Interviewer: The target is a tautomerase enzyme, with this sequence: MASIIHCDIAMDEDDCEKLQRIIQGNILKIAEALAGDLQWYSQNAQLVPNSFHVISIQPSDDYRFKMLYDFSWNLFNPCLDLNETFKRREEVLFQVSPGALVFAVIDNARPSPADEL

The starting binder is: SFPRLLRALWEKAEEKGDPRKFFLGLLDAVRERMGSPEVNAILDDAERKWDKLRAMGASEQDAFNTLMLMVQSRLKNKGYDGAIELLRELAQ

A model of the two together, with the target as the first chain:
């Protein structure tokens, strides 16, 4: 799935507060890409789309930016008395192009051994 | 994060070849470290739900992930954050 926000922006834009406002105002357009594959966790998982919040944006190496964000999802099945809400914090890289913000594909790959400690 | 911990625990359960036994062993470890009537009620409920999920057609991975998520949520909501640290130790 393409993860692009179209907006009136120059490719040399570097104002992170401006980028954050643009993304927060358009975040529903890329919500499914930002959530990733919740079904890997449970077939009872449901995304809460209006729960997306941009925490921070900072420059990364090269011409890219790192966005820290969170969102909520539910583990929901009334037949099993399951109704749990989770908040998940993630990072994604994006770059500024003429007229667009282009986000990297979110990968829900298993953690590396180093991440497990 | 808990999603990464959950993935690591499942990989260990799969490696050991008996995910139900591994799951029950994790619950027993939590009972031993921090058991109480409140904690034990949560863990006993998770144990009962394993067979229900499997009978409904859930894979072993789906049952494992779903119930570990339920247990983590309920223990955390009641202030038993030490359970998450224990699970992290057991994932190594």
């Amino acid at each position: 799935m393409a993860s692009i926000i179209h907006c009136d922006i120059a490719m040399d834009e570097d104002d992170c507060e401006k980028l954050q406002r643009i993304i927060q105002g358009n975040i529903l357009k890329i919500a499914e890409a930002l959530a990733g594959d919740l079904q890997w966790y449970s077939q009872n998982a449901q995304l809460v789309p209006n729960s997306f919040h941009v925490i921070s944006i900072q420059p990364s190496d090269d011409y890219r930016f790192k966005m820290l964000y969170d969102f909520s999802w539910n583990l929901f099945n009334p037949c099993l008395d399951l109704n749990e809400t989770f908040k998940r914090r993630e990072e994604v890289l994006f770059q500024v192009s003429p007229g667009a913000l282009v986000f990297a594909v979110i990968d829900n790959a298993r953690p590396s051994p180093a991440d497990e400690l | 994060s808990f999603p990464r911990l959950l993935r690591a625990l499942w990989e260990k359960a799969e490696e050991k070849g008996d995910p139900r036994k591994f799951f029950l062993g994790l619950l027993d470890a939590v009972r031993e470290r921090m058991g109480s009537p409140e904690v034990n009620a949560i863990l006993d409920d998770a144990e009962r739900k394993w067979d229900k999920l499997r009978a409904m057609g859930a894979s072993e991975q789906d049952a494992f992930n779903t119930l570990m998520l339920m247990v983590q949520s309920r223990l955390k909501n009641k202030g038993y954050d030490g359970a998450i640290e224990l699970l992290r130790e057991l994932a190594q």

Designer: All structures and binding effects here are computed, and would take experiments to confirm.

Interviewer: The first round puts glutamate in place of the binder's Pro3, which rests against target Tyr41 from helix 1. Tell me if that compromises binding.

Designer: It doesn't; predicted binding strengthens, making this the incumbent, the design that further mutations build on. Glu3 still touches Tyr41, while binder Met70 loses contact with target Glu84. Those contacts don't explain the gain.

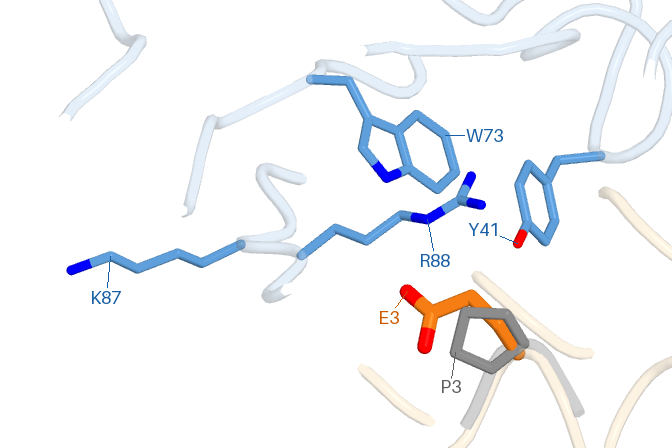
Glutamate (orange) in place of Pro3 (gray), with target Tyr41, Trp73, Lys87 and Arg88 in blue. Throughout, dashed lines are the polar contacts of just the one model drawn; the discussion ignores those that don't recur across predictions.

Interviewer: In helix 3, Lys52 lies against target Leu80. Does binding survive arginine in its place intact?

Designer: Yes, intact in the prediction, so the incumbent stays. Arg52 keeps that contact and hydrogen-bonds to the backbone of target Cys79, without evident benefit.

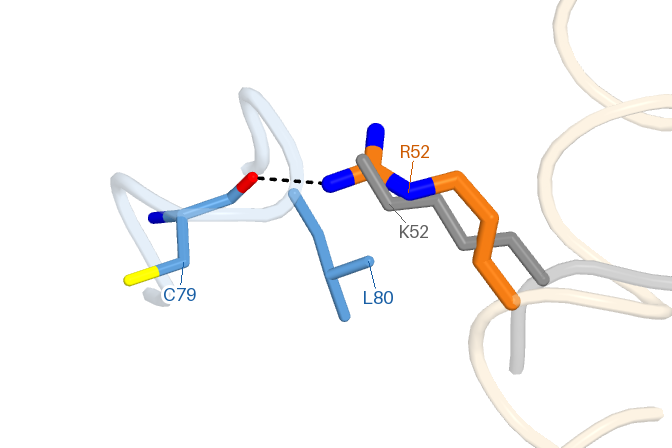
Arginine in place of Lys52, with target Cys79 and Leu80.

Interviewer: Leu6, in helix 1, touches target Trp40. My colleague thinks isoleucine in its place binds more poorly. Is that true?

Designer: No, predicted binding is comparable, and the incumbent stands. Ile6 has no lasting contact, but binder Ser1 and Glu3 gain hydrogen bonds to target Asp115 and Trp73 respectively, and binder Phe2 meets target Phe86. These may offset the loss.

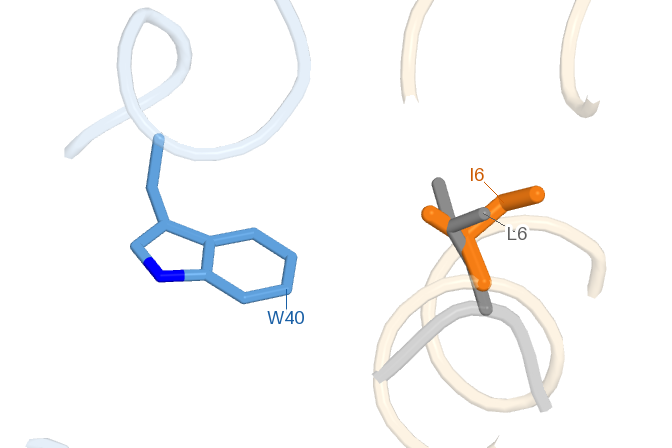
Isoleucine in place of Leu6, with target Trp40 and the old binder overlaid on the new pose.

Interviewer: Tell me if tryptophan in place of Arg7, another helix 1 contact for target Trp40, compromises binding.

Designer: No, modelled binding is about the same, so Arg7 stays. Tryptophan touches target Trp40, Arg110 and Pro113, and binder Phe2 and Arg4 gain contacts too. A broader interface is apparently not always a better one.

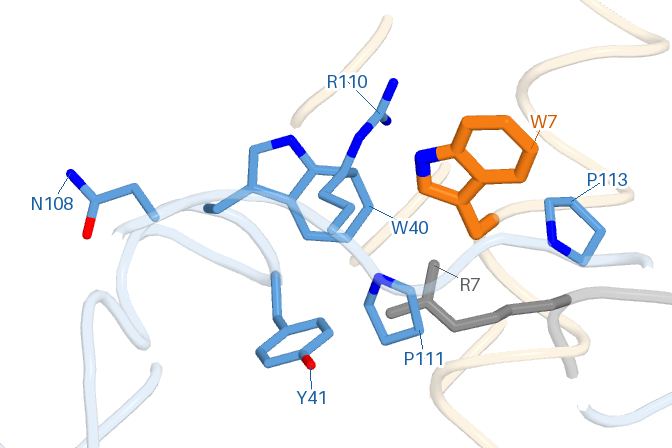
Tryptophan in place of Arg7, with target residues including Trp40, Arg110 and Pro113.

Interviewer: Met56, in helix 3, leans on target Leu80. Does binding survive leucine in its place?

Designer: Yes, it is predicted to hold level, leaving the incumbent unchanged. Leucine also meets Leu80, suggesting that either hydrophobic side chain serves.

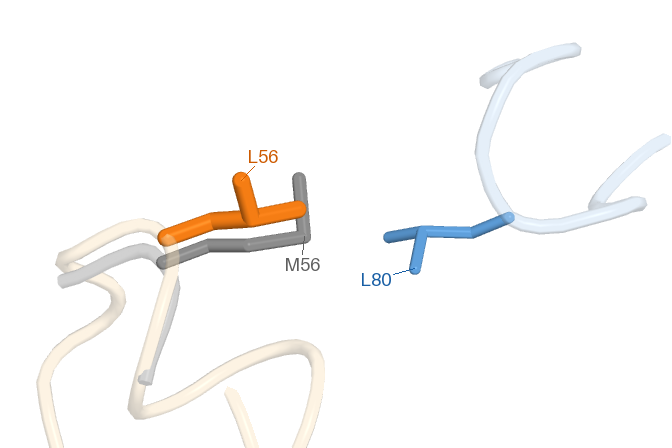
Leucine in place of Met56, with target Leu80.

Interviewer: My colleague expects poorer binding with threonine in place of Lys52, that neighbour of target Leu80. What is your opinion?

Designer: Computed binding is comparable, and Lys52 stays. Threonine keeps the Leu80 contact. Since lysine, arginine and threonine fare alike, neither length nor positive charge seems essential here.

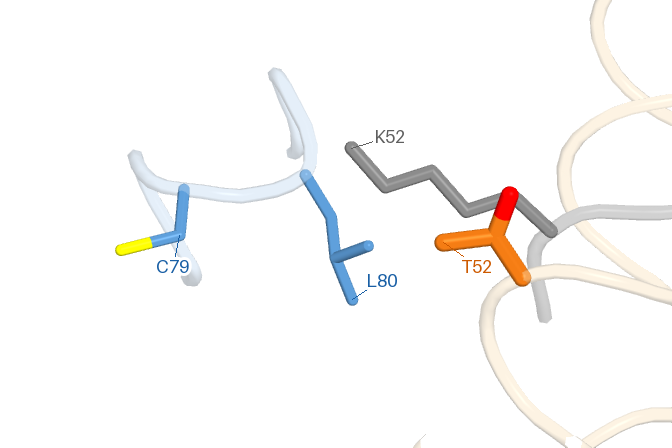
Threonine in place of Lys52, with target Cys79 and Leu80.

Interviewer: Lys49, in helix 3, hydrogen-bonds to the backbone of target Leu80. Tell me if tyrosine in its place compromises binding.

Designer: Yes, predicted binding is severely compromised, and the mutation is dropped. The variant has no reliable placement on the target, so its contacts are unknown. Perhaps a rigid ring cannot stand in for lysine's flexible, charged tip.

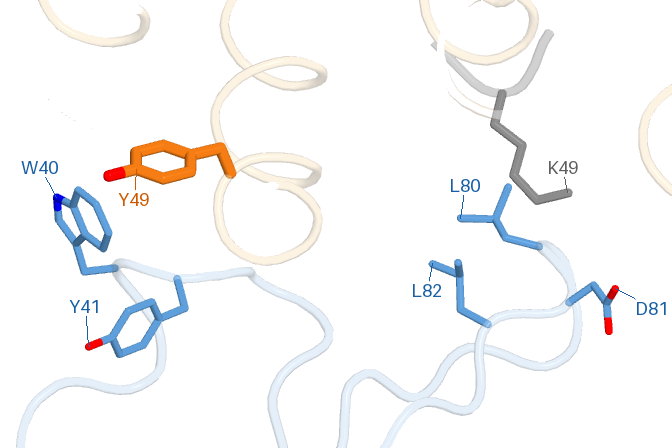
Tyrosine in place of Lys49, overlaid on the earlier design's pose, with target residues including Leu80, Asp81 and Leu82.

Interviewer: In helix 4, Asn65 hydrogen-bonds to the backbone of target Trp40. Does binding survive aspartate in its place intact?

Designer: No, it weakens in the prediction, so the incumbent stays. Asp65 only grazes target Trp40 and Tyr41. Asparagine's amide can donate a hydrogen bond to a backbone carbonyl and a carboxylate cannot, which probably explains the loss.

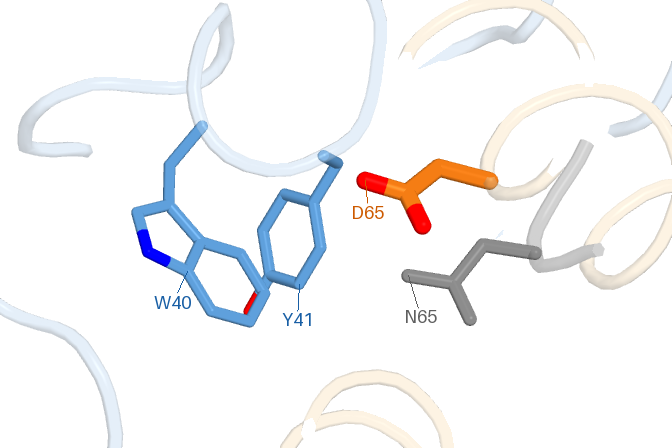
Aspartate in place of Asn65, with target Trp40 and Tyr41.

Interviewer: Given that bond to target Trp40, my colleague thinks serine in place of Asn65 binds more poorly than the incumbent. Is that so?

Designer: No, modelled binding is comparable, though serine isn't adopted. Ser65 bonds to the backbone of target Tyr41 instead, so its hydroxyl seems to trade one backbone bond for another.

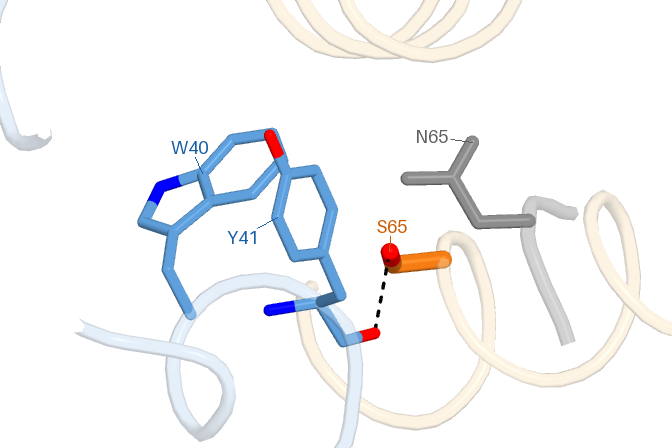
Serine in place of Asn65, with target Trp40 and Tyr41.

Interviewer: Arg74, in helix 4, lies against target Glu84, forms a salt bridge with it, and hydrogen-bonds to the backbone of target Asp81. Tell me if asparagine in its place compromises binding.

Designer: Yes, predicted binding falls sharply, and Arg74 stays. Asn74 scarcely reaches Glu84, and both the bridge and the backbone bond disappear. It probably lacks the necessary length and charge.

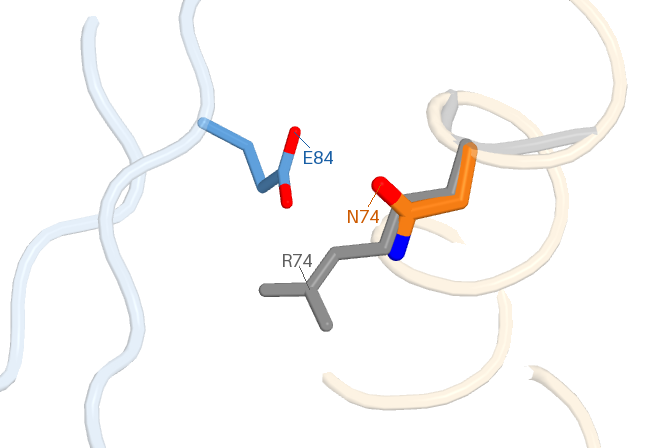
Asparagine in place of Arg74, with target Glu84 and the old binder overlaid on the new pose.

Interviewer: Next door, Ser73 hydrogen-bonds to target Glu84 and sits against both it and target Phe86. Does binding survive glycine in its place intact?

Designer: No, computed binding weakens, so serine remains. Gly73 merely brushes Phe86. Losing the hydroxyl is the likely cost, and glycine may also loosen the helix.

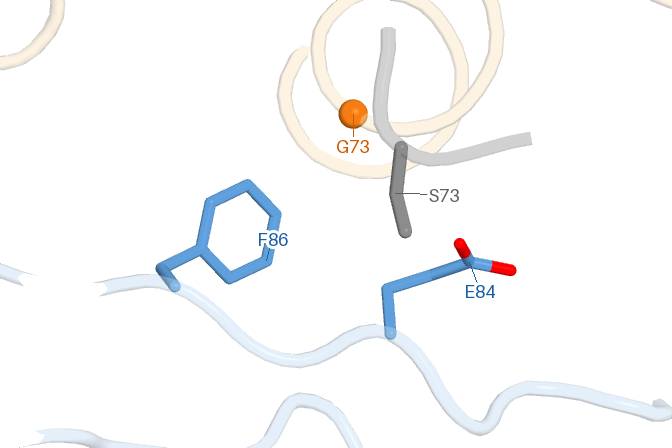
Glycine in place of Ser73, with target Glu84 and Phe86.

Interviewer: Leu69, in helix 4, nestles among target Tyr41, Trp73 and Phe86. Does glutamate in its place bind more poorly, as my colleague suspects?

Designer: Yes, far more poorly by prediction, and it is discarded. Glu69 hydrogen-bonds to Tyr41 and touches target Tyr41, Trp73 and Leu75, but loses Phe86. Burying a charge among these largely nonpolar side chains probably costs more than one hydrogen bond repays.

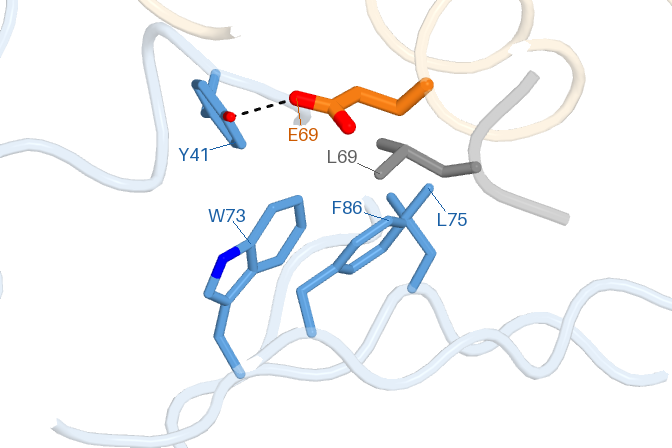
Glutamate in place of Leu69, with target Tyr41, Trp73, Leu75 and Phe86.

Interviewer: Return to Lys49 and its bond to the backbone of target Leu80. Tell me if tryptophan in its place compromises binding.

Designer: Yes, modelled binding is much weaker, so lysine stays. Trp49 touches target Cys79 and Leu80 without the hydrogen bond, and binder Lys52 loses its Leu80 contact. As with tyrosine, aromatic bulk seems a poor substitute.

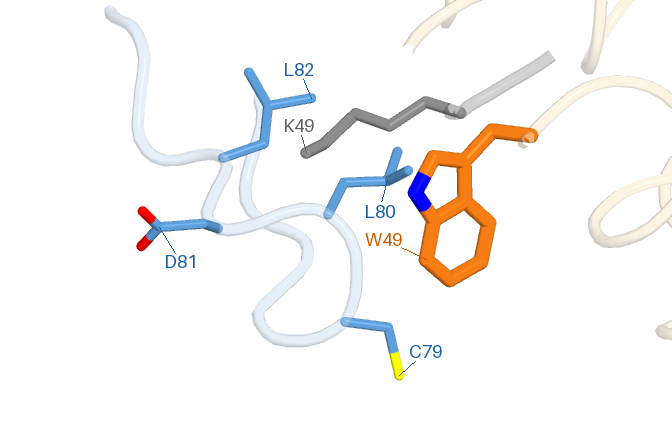
Tryptophan in place of Lys49, with target Cys79, Leu80, Asp81 and Leu82.

Interviewer: At that same contact with target Leu80, does binding survive arginine in place of Lys49 intact?

Designer: No, it is predicted to weaken, though less than with the aromatics, and the incumbent holds. Arg49 keeps the backbone bond, so the contacts don't account for the decline. Lysine's smaller tip may simply fit better.

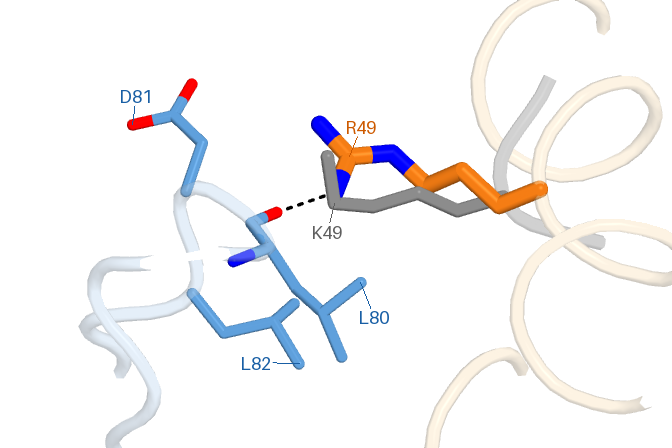
Arginine in place of Lys49, with target Leu80, Asp81 and Leu82.

Interviewer: My colleague expects poorer binding with histidine in place of Arg74, the partner of target Asp81 and Glu84. Do you agree?

Designer: Yes, predicted binding is weaker, and arginine remains. His74 touches and hydrogen-bonds to Glu84 but loses the salt bridge and the Asp81 bond. Its hold on Glu84, or a new salt bridge from binder Arg4 to target Glu116, may explain why it suffers less than asparagine.

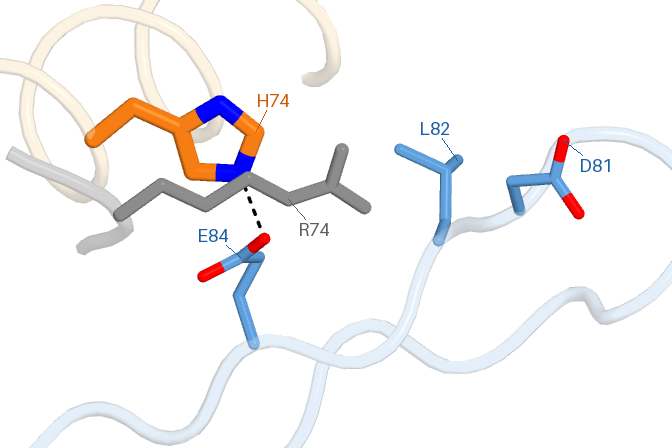
Histidine in place of Arg74, with target Asp81, Leu82 and Glu84.

Interviewer: Asn65 has that bond to the backbone of target Trp40. Tell me if glutamine in its place compromises binding.

Designer: It doesn't; computed binding strengthens, and Gln65 joins Glu3 in the new incumbent. It bonds to the backbones of both target Trp40 and Tyr41, where asparagine and serine each reach just one. The extra methylene probably gives its amide the reach. Binder Phe2, Glu3 and Lys49 also gain contacts with target Phe86, Trp40 and Asp81 respectively.

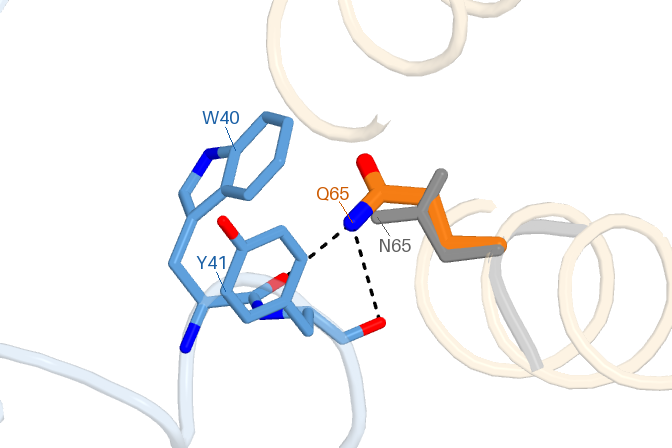
Glutamine in place of Asn65, with target Trp40 and Tyr41 and the old binder overlaid on the new pose.

Interviewer: Arg74 still bonds to target Asp81 and Glu84. Does binding survive tryptophan in its place intact?

Designer: No, it weakens greatly in the prediction, so the mutation is dropped. Trp74 makes no lasting contact, several contacts elsewhere vanish, and binder Arg7 ends up near the likewise positive target Arg110. Size apparently cannot replace arginine's charge and hydrogen bonding.

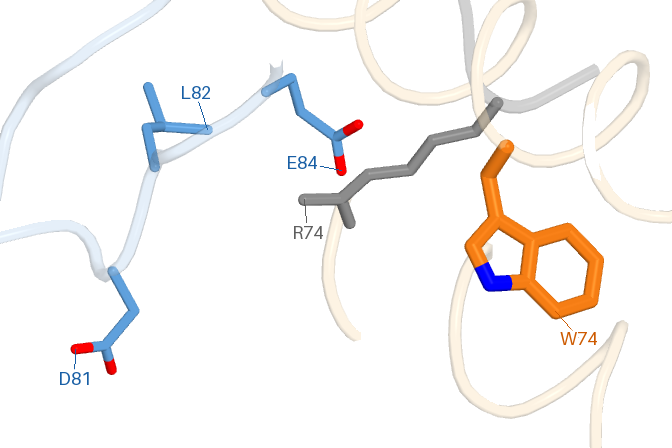
Tryptophan in place of Arg74, with target Asp81, Leu82 and Glu84.

Interviewer: The binder's Asn77, in helix 4, has no consistent target contact. Is it true, as my colleague thinks, that aspartate in its place binds more poorly?

Designer: No, predicted binding is comparable, and the incumbent stays. Asp77 brings negative charge near target Glu84, and binder Phe2 loses target Phe86, but neither seems to cost much.

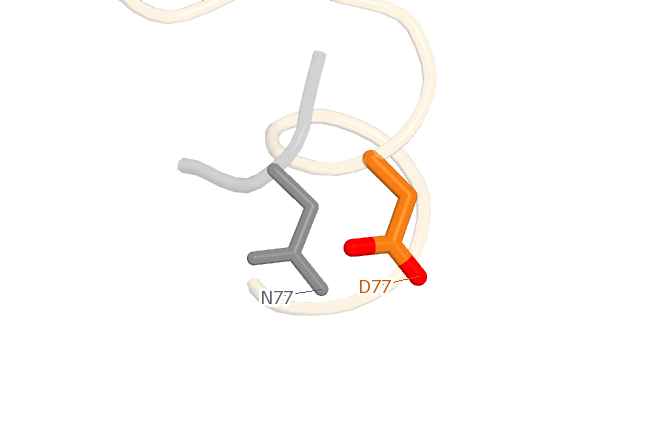
Aspartate in place of the binder's Asn77, with no target residue near enough to draw.

Interviewer: Which design comes out best overall?

Designer: The one with glutamate in place of Pro3 and glutamine in place of Asn65, which is predicted to bind better than the starting binder and has a confidently modelled interface. Its sequence is: SFERLLRALWEKAEEKGDPRKFFLGLLDAVRERMGSPEVNAILDDAERKWDKLRAMGASEQDAFQTLMLMVQSRLKNKGYDGAIELLRELAQ

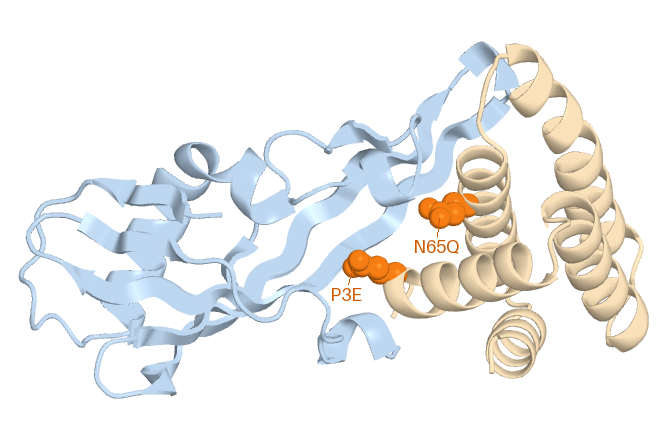
The final complex, with the target pale blue, the binder pale orange, and the binder's Glu3 and Gln65 side chains as orange spheres.

Interviewer: What does this target want from a binder?

Designer: The predictions favor an interface carried by helix 4. They favor leucine at 69 against target Tyr41, Trp73 and Phe86, serine's hydroxyl at 73 for target Glu84, and arginine at 74 to reach both Glu84 and the backbone of target Asp81. Position 65 does best with a hydrogen-bond donor, especially glutamine, which spans target Trp40 and Tyr41.

In helix 3, they favor lysine at 49 for the backbone of target Leu80. In helix 1, they favor glutamate over proline at 3, and in the final model that glutamate forms a salt bridge with target Arg88, which may contribute. Binder positions 6, 7, 52, 56 and 77 tolerate the mutations tried without gaining from them.

The predictions argue against aromatics or even arginine at 49, a carboxylate at 65 or 69, glycine at 73, and giving up the salt bridge at 74.